# Nanobody design review: a helical face of yeast Cdc53

The binder covered a largely helical face of Cell division control protein 53 (Cdc53) from Saccharomyces cerevisiae, where nonpolar side chains lie between charged ones. The structures and outcomes described here come from computational prediction, not from experiment.

Target sequence: GSNKRLTEDERIEKELNTERQIFLEACIVRIMKAKRNLPHTTLVNECIAQSHQRFNAKVSMVKRAIDSLIQKGYLQRGDDGESYAYLA

Starting nanobody (VHH): QVKLQESGGGLVQPGESLTLSCAVSVRLDDAILIGWYRQAPGKQREMVASILGRDGTSYLDSVKGRFTVSRDNTKNTVKLQMNSLKPEDTAIYYCNAGIDGSGSLKDYWGQGTQVTVSS

Structure prediction before any mutation:
């Protein structure tokens, strides 16, 4: 029925978005492991470029991935609020 | 070249367990993201479990609490412990690695191993 189709479509989209966020997190970790410190705009642009092999990432997706990595302790927001540092 | 080789698939009854293993031909220390995907007939491939960095695990909602992904850097292997298997877990399971390469993250896939849970 229609309810199953709507639920299945929502489940598929959620799973795809979760997969994409994890891939973006991996791109960000790779970038920041190499650079150690980077301005927000530079990190976002590099992440979009590296993820293009899989999908066209939106800036909002990259921002969420950065926030997730800060919450997980991989990144620290800089004192100026415009940069990030790698924590490992 | 980087090679990923899965093993451990097979036919099992519902409720049983399997352990999948993925041998990686390069040091796992160089892997940024490693994990397991699966694809059932007629469905899109979906990420089942992943490890970001050393210990950042993530799981598909339908397998949380039943599956555990782990890595053994000494043996250059990634494992997926699958407990309480259900018919809906039937799929080809692929090992995937995003490995730090010159200038970019390089994405590698295994050939897959079949897991069949009888109905």
């Amino acid at each position: 029925g229609s309810n199953k189709r709507l639920t299945e479509d929502e489940r598929i989209e959620k799973e795809l978005n979760t997969e994409r966020q994890i891939f973006l997190e991996a791109c960000i970790v790779r970038i920041m492991k190499a650079k150690r410190n980077l301005p927000h705009t530079t990190l976002v642009n590099e992440c979009i470029a590296q993820s293009h092999q899989r999908f066209n990432a939106k800036v909002s997706m990259v921002k969420r991935a950065i926030d997730s990595l800060i919450q997980k302790g991989y990144l620290q927001r800089g004192d100026d609020g415009e940069s990030y540092a790698y924590l490992a | 070249q980087v090679k990923l080789q899965e093993s451990g698939g097979g036919l099992v009854q519902p409720g049983e367990s399997l352990t999948l293993s993925c041998a990686v031909s390069v040091r796992l220390d160089d892997a940024i993201l490693i994990g397991w995907y699966r694809q059932a007939p007629g469905k899109q491939r979906e990420m089942v479990a992943s490890i970001l960095g050393r210990d950042g695990t993530s799981y598909l909602d339908s397998v949380k609490g039943r599956f555990t992904v782990s890595r053994d850097n000494t043996k250059n292997t990634v494992k997926l412990q699958m407990n309480s298997l259900k018919p809906e877990d039937t799929a080809i399971y692929y090992c995937n690695a995003g490995i730090d390469g010159s200038g970019s993250l390089k994405d590698y896939w295994g050939q897959g191993t079949q897991v069949t849970v009888s109905s």

Residues are numbered sequentially along each chain, with no antibody numbering scheme. On the target, the covered face ran from acidic Glu15 and Glu19, through Ile22, Phe23, Ala26 and Val29, to basic Arg30, with Arg54 and the loop residue Tyr74 alongside. Each mutant made a single edit to the running best, initially the starting nanobody, and was compared with it.

## 1. D55A

D55A trimmed the binder's Asp55, a CDR2 residue that only grazed the target's Tyr74. The predicted effect on binding was strongly negative, and the edit was dropped.

The mutant could not be placed reliably on the target. Losing so faint a contact does not explain this, though aspartates often stabilize turns and this one may have helped shape CDR2.

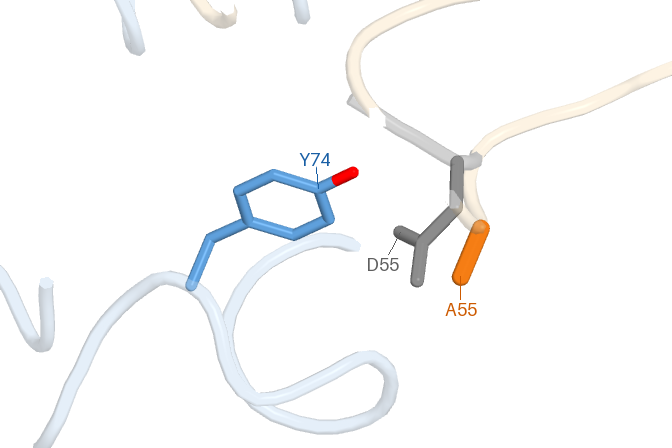
D55A laid onto the earlier design's pose near target Tyr74, with the old side chain gray, the new one orange and target residues blue. Here and below, any dashes link polar atoms that lie close in one sampled model; a bond that most other predictions lack is treated as absent in the text.

## 2. D107E

D107E lengthened the binder's Asp107 in CDR3, which formed a salt bridge with the target's Arg54. With glutamate swapped in, the nanobody ended up a stronger predicted binder and became the running best.

Glu107 kept the salt bridge, and the pose shifted. The extra methylene may have let the charges pair while the rest of the binder settled more comfortably.

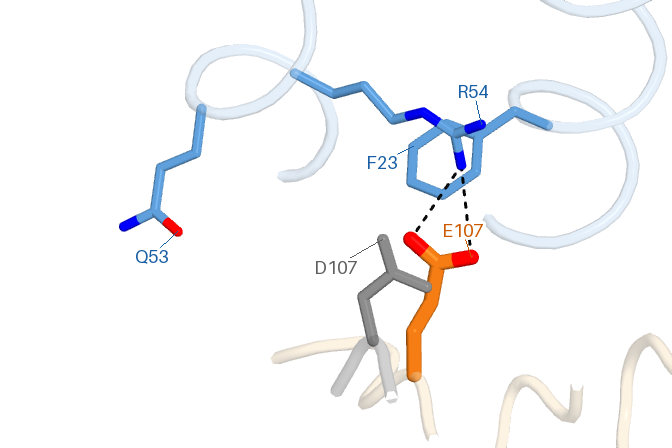
D107E with target Phe23, Gln53 and Arg54.

## 3. L105W

L105W enlarged the binder's Leu105 in CDR3, which in the running best rested against the target's Phe23. Predicted binding worsened, so leucine stayed.

Trp105 lay against the target's Arg30 instead. An indole can stack well on arginine, but this broad, rigid ring probably fitted the space less well than leucine had.

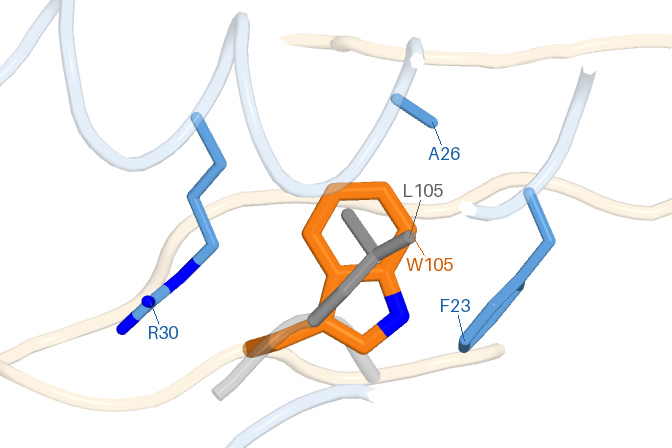
L105W with target Phe23, Ala26 and Arg30.

## 4. D100T

D100T removed the charge from the binder's Asp100 in CDR3, which leaned on the target's Arg30 and formed a salt bridge with it. With this edit, the binder was predicted to hold the target less firmly, and Asp100 was kept.

The pose changed, leaving Thr100 against the target's Ile22. A short, neutral side chain cannot replace an ion pair, and that pair had probably helped locate CDR3 along the helix.

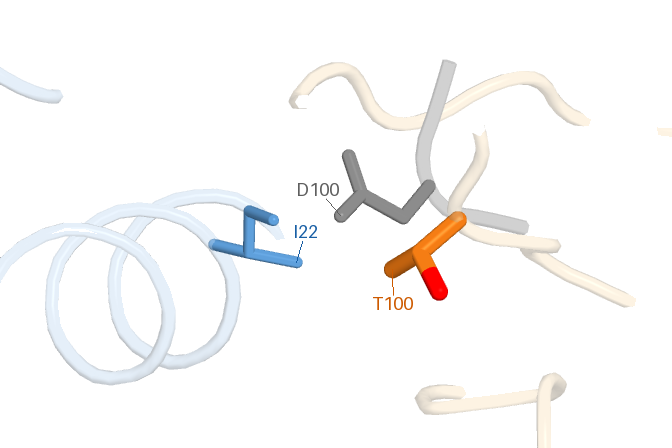
D100T with target Ile22, the old binder laid onto the new pose.

## 5. D100R

D100R reversed the charge of the same Asp100, the binder's salt-bridge partner for target Arg30. The effect on computed binding was negative, and the running best was unchanged.

In a different pose, Arg100 paired with the target's Glu19 and touched Ile22, but the new salt bridge did not compensate. Both replacements gave up Arg30 and altered the pose, which suggests that the acid at position 100 helped set the binder's register.

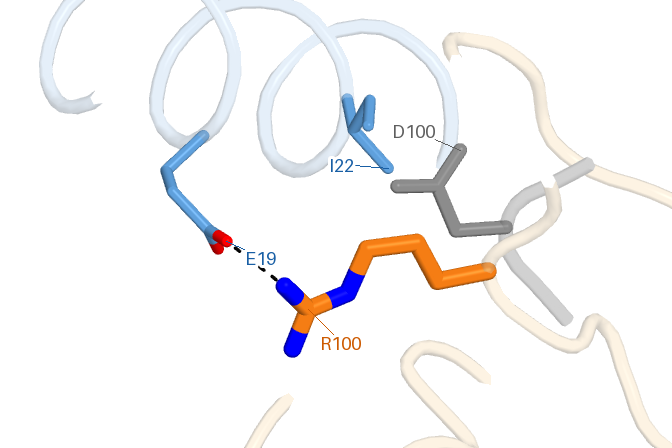
D100R with target Glu19 and Ile22, the old binder laid onto the new pose.

## 6. G56W

G56W added a large side chain to the binder's Gly56 in CDR2, which made a backbone hydrogen bond to the target's Tyr74. The swap produced a far weaker predicted binder and was discarded.

No dependable pose emerged. Glycine permits close approach and unusual backbone angles, so tryptophan may have crowded the target or distorted the turn.

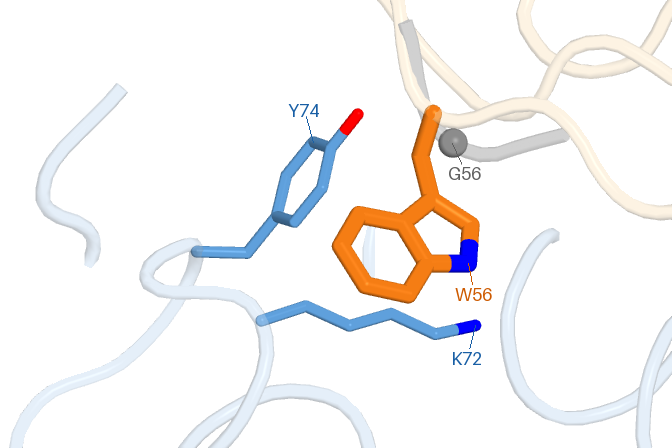
G56W with target Lys72 and Tyr74.

## 7. L105D

L105D put an acid in place of the binder's Leu105, the CDR3 residue against target Phe23. Modelled binding worsened sharply, and leucine was retained.

The prediction settled on no convincing arrangement. Aspartate offers little nonpolar surface and is costly to shield from water, which probably made it a poor neighbour for a phenyl ring.

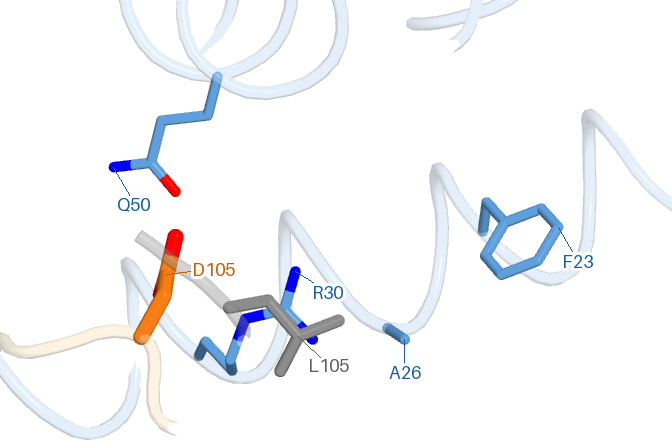
L105D with target Phe23, Ala26, Arg30 and Gln50.

## 8. L33F

L33F made the binder's Leu33 aromatic, at a CDR1 position touching the target's Ile22 and Ala26. With it, the binder was expected to hold the target less firmly, so the edit was set aside.

Phe33 kept Ala26 but lost Ile22. Both side chains are hydrophobic, so shape was the likely cause: a flat ring may nest against this helix less well than a branched chain.

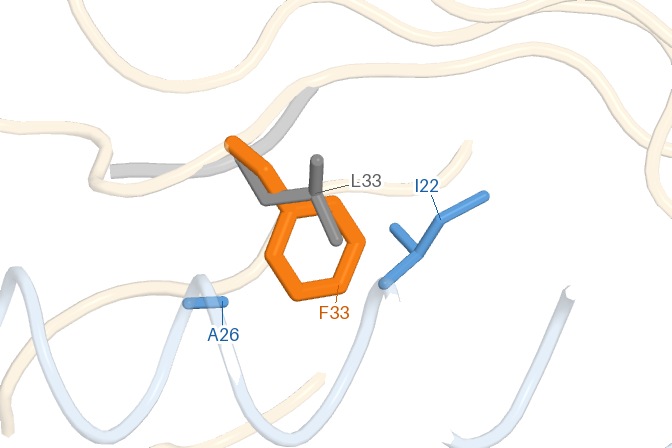
L33F with target Ile22 and Ala26.

## 9. G98L

G98L gave a side chain to the binder's Gly98 in CDR3, which had no consistent contact with the target. The predicted effect on binding was positive, and this mutant, which also carried D107E, became the running best.

Leu98 settled against the target's Phe23, while the binder's Leu105 lost that contact. The new leucine probably filled spare room beside the ring, leaving Leu105 to cover the neighbouring surface.

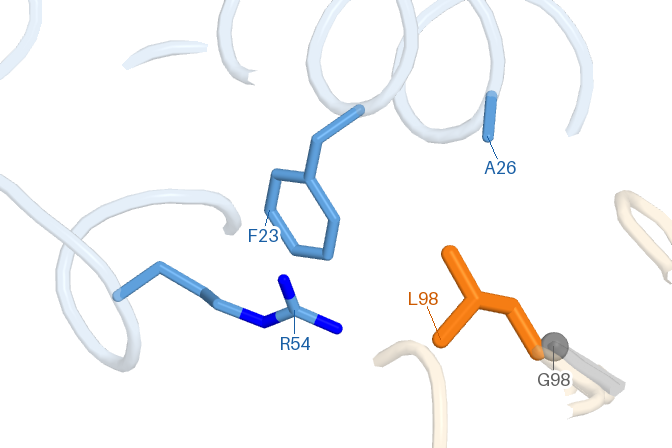
G98L with target Phe23, Ala26 and Arg54.

## 10. S104L

S104L made the binder's Ser104 hydrophobic, at a CDR3 position that only brushed the target's Arg30. After the swap, the nanobody was predicted to bind much like the running best, and serine stayed.

Leu104 was just as marginal to Arg30. Added hydrophobicity presumably earned little because the side chain had no surface to bury itself against.

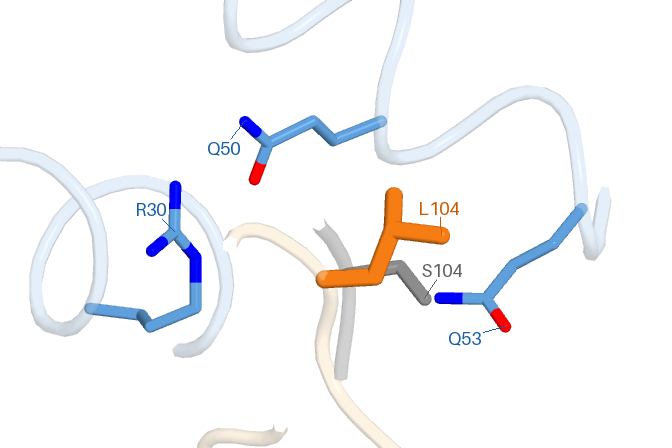
S104L with target Arg30, Gln50 and Gln53.

## 11. S102E

S102E placed an acid at the binder's Ser102, another CDR3 residue at the fringe of target Arg30. Predicted binding held about level, and the edit was not carried forward.

Glu102 formed no salt bridge and probably remained mostly in solvent. Elsewhere, a backbone hydrogen bond appeared between the binder's framework Met47 and the target's Glu19, without evident benefit.

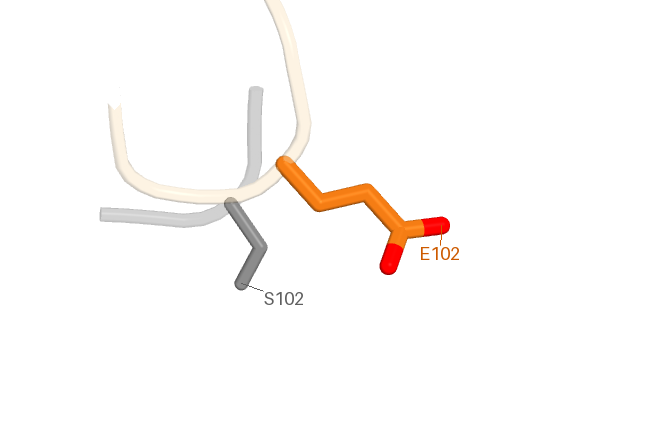
Close-up of S102E, with no target residue near enough to be drawn.

## 12. G103D

G103D introduced an acid at the binder's Gly103 in CDR3, which lightly touched the target's Arg30 and Gln50. The modelled binder held the target about as firmly as before, so glycine remained.

Asp103 kept only a glancing contact with Arg30. As at position 102, an acid near the arginine seemed to add little unless the two actually paired.

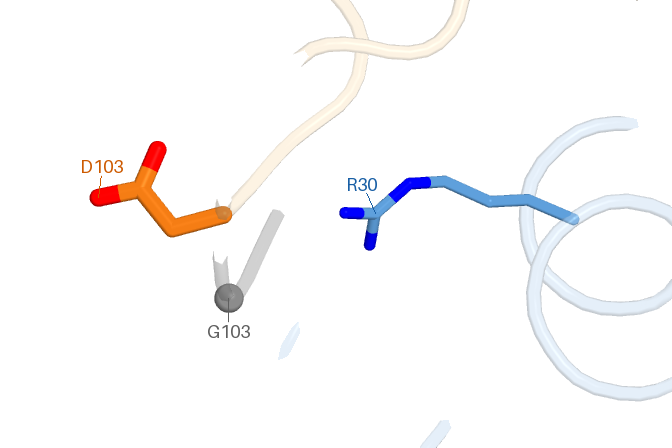
G103D with target Arg30.

## 13. L105R

L105R put a positive charge at the binder's Leu105, which by then lay against the target's Ala26, Cys27 and Arg30. The effect on predicted binding was severely negative, and the edit was rejected.

The mutant had no trustworthy pose. Arginine would have brought a charge onto a nonpolar patch, next to the like charge of Arg30. Together with the tryptophan and aspartate results, this suggested a site suited to a medium-sized nonpolar side chain.

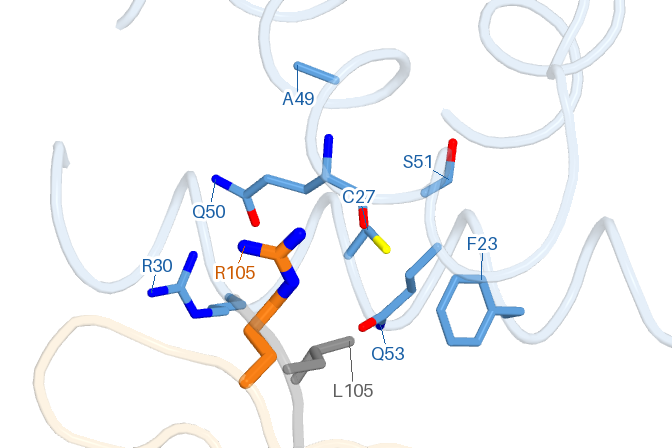
L105R laid onto the earlier design's pose, among target residues including Phe23, Cys27, Arg30 and Gln50.

## 14. S58Y

S58Y enlarged the binder's Ser58 in CDR2, which only just reached the target's Ile22 and Lys72. With tyrosine swapped in, the nanobody ended up a stronger binder by prediction and became the running best.

Tyr58 lay across the target's Thr18 and Ile22, and the backbone hydrogen bond from binder Met47 to target Glu19 appeared again. Since that bond had also accompanied the neutral S102E, the ring's coverage of the helix was the likelier source of the gain.

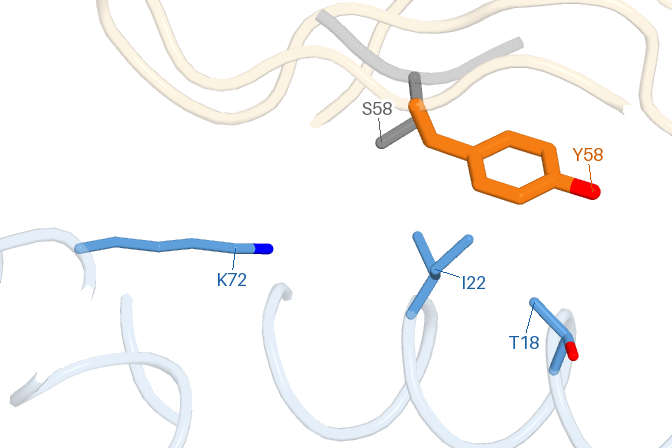
S58Y with target Thr18, Ile22 and Lys72.

## 15. L33Y

L33Y placed a phenol ring at the binder's Leu33 in CDR1, which at this stage contacted the target's Ile22. Computed binding worsened greatly, so Leu33 was kept.

Tyr33 still touched Ile22, but the binder's Met47 lost its hydrogen bond to target Glu19. These changes hardly explain so large a drop. As with phenylalanine, the ring may have fitted poorly, here with the added cost of burying a hydroxyl.

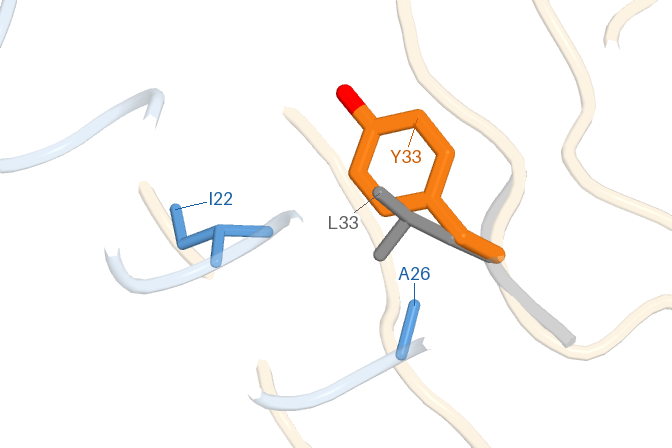
L33Y with target Ile22 and Ala26.

## 16. L52Y

L52Y replaced the binder's Leu52 in CDR2, which nestled against the target's Glu25, Ala26 and Val29 and made a backbone hydrogen bond to Tyr74. With this edit, the binder was predicted to hold the target far less firmly, and the running best stood.

Tyr52 touched the target's Ile22 and Glu25 and hydrogen-bonded to Glu25 and Lys72, while the binder's Tyr37 gained contact and a hydrogen bond with target Glu19. However, position 52 lost Ala26, Val29 and Tyr74. The binder's Ile32 also lost Val29, its Leu105 lost Ala26, and its Met47 lost the bond to Glu19. The larger ring apparently disrupted the central packing, and new polar contacts did not repay that cost.

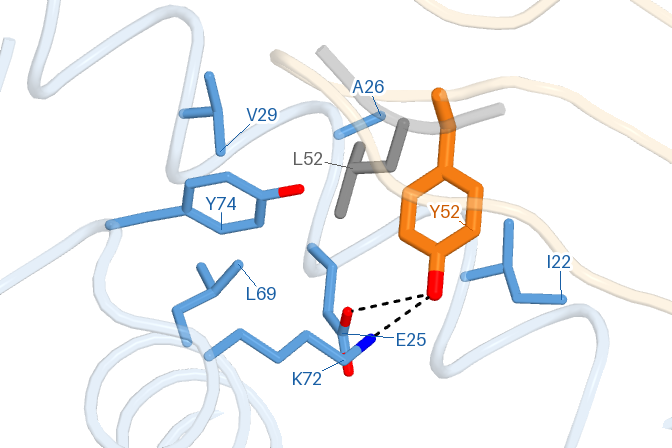
L52Y among target residues including Ile22, Glu25, Ala26, Val29, Lys72 and Tyr74.

## The resulting design

The best design overall carried D107E, G98L and S58Y. It was predicted to bind far better than the starting nanobody, with a confidently modelled interface.

Final sequence: QVKLQESGGGLVQPGESLTLSCAVSVRLDDAILIGWYRQAPGKQREMVASILGRDGTYYLDSVKGRFTVSRDNTKNTVKLQMNSLKPEDTAIYYCNALIDGSGSLKEYWGQGTQVTVSS

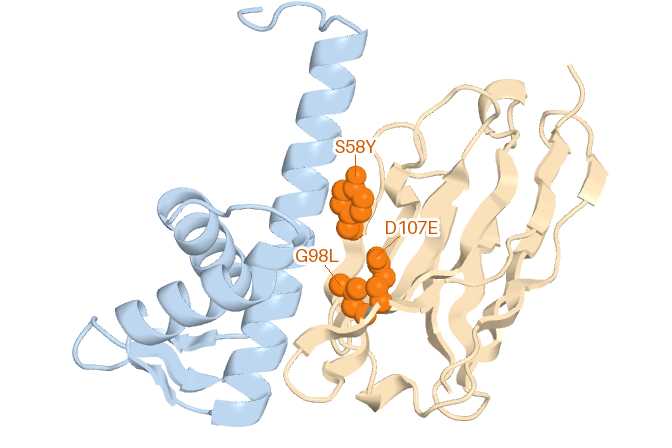
The whole final complex, with the target pale blue, the binder pale orange and the side chains that differ from the start shown as orange spheres.

## What this target wants

The predictions favored aliphatic side chains over the middle of the target helix: binder Leu33 on Ile22, Leu98 on Phe23, Leu52 on Glu25, Ala26 and Val29, and Leu105 on Ala26, Cys27 and Arg30. The binder's Ile32 and Met47 also contributed contacts but were never varied. An aromatic ring was favored at binder position 58, over target Thr18 and Ile22.

Acids were favored where they formed salt bridges, with binder Asp100 at target Arg30 and glutamate rather than aspartate at binder position 107 for Arg54. The predictions also supported keeping the binder's Asp55 and Gly56 beside target Tyr74, while binder positions 102 to 104 were indifferent to the edits tried. Binder Glu46 remained near the like-charged target Glu15, a pairing left untested.

The predictions argued against aromatic rings at binder positions 33, 52, 56 and 105, either charge at 105, and loss of the acid at 100. They favored adding bulk where it reached unfilled nonpolar surface, while preserving the leucines that already fitted.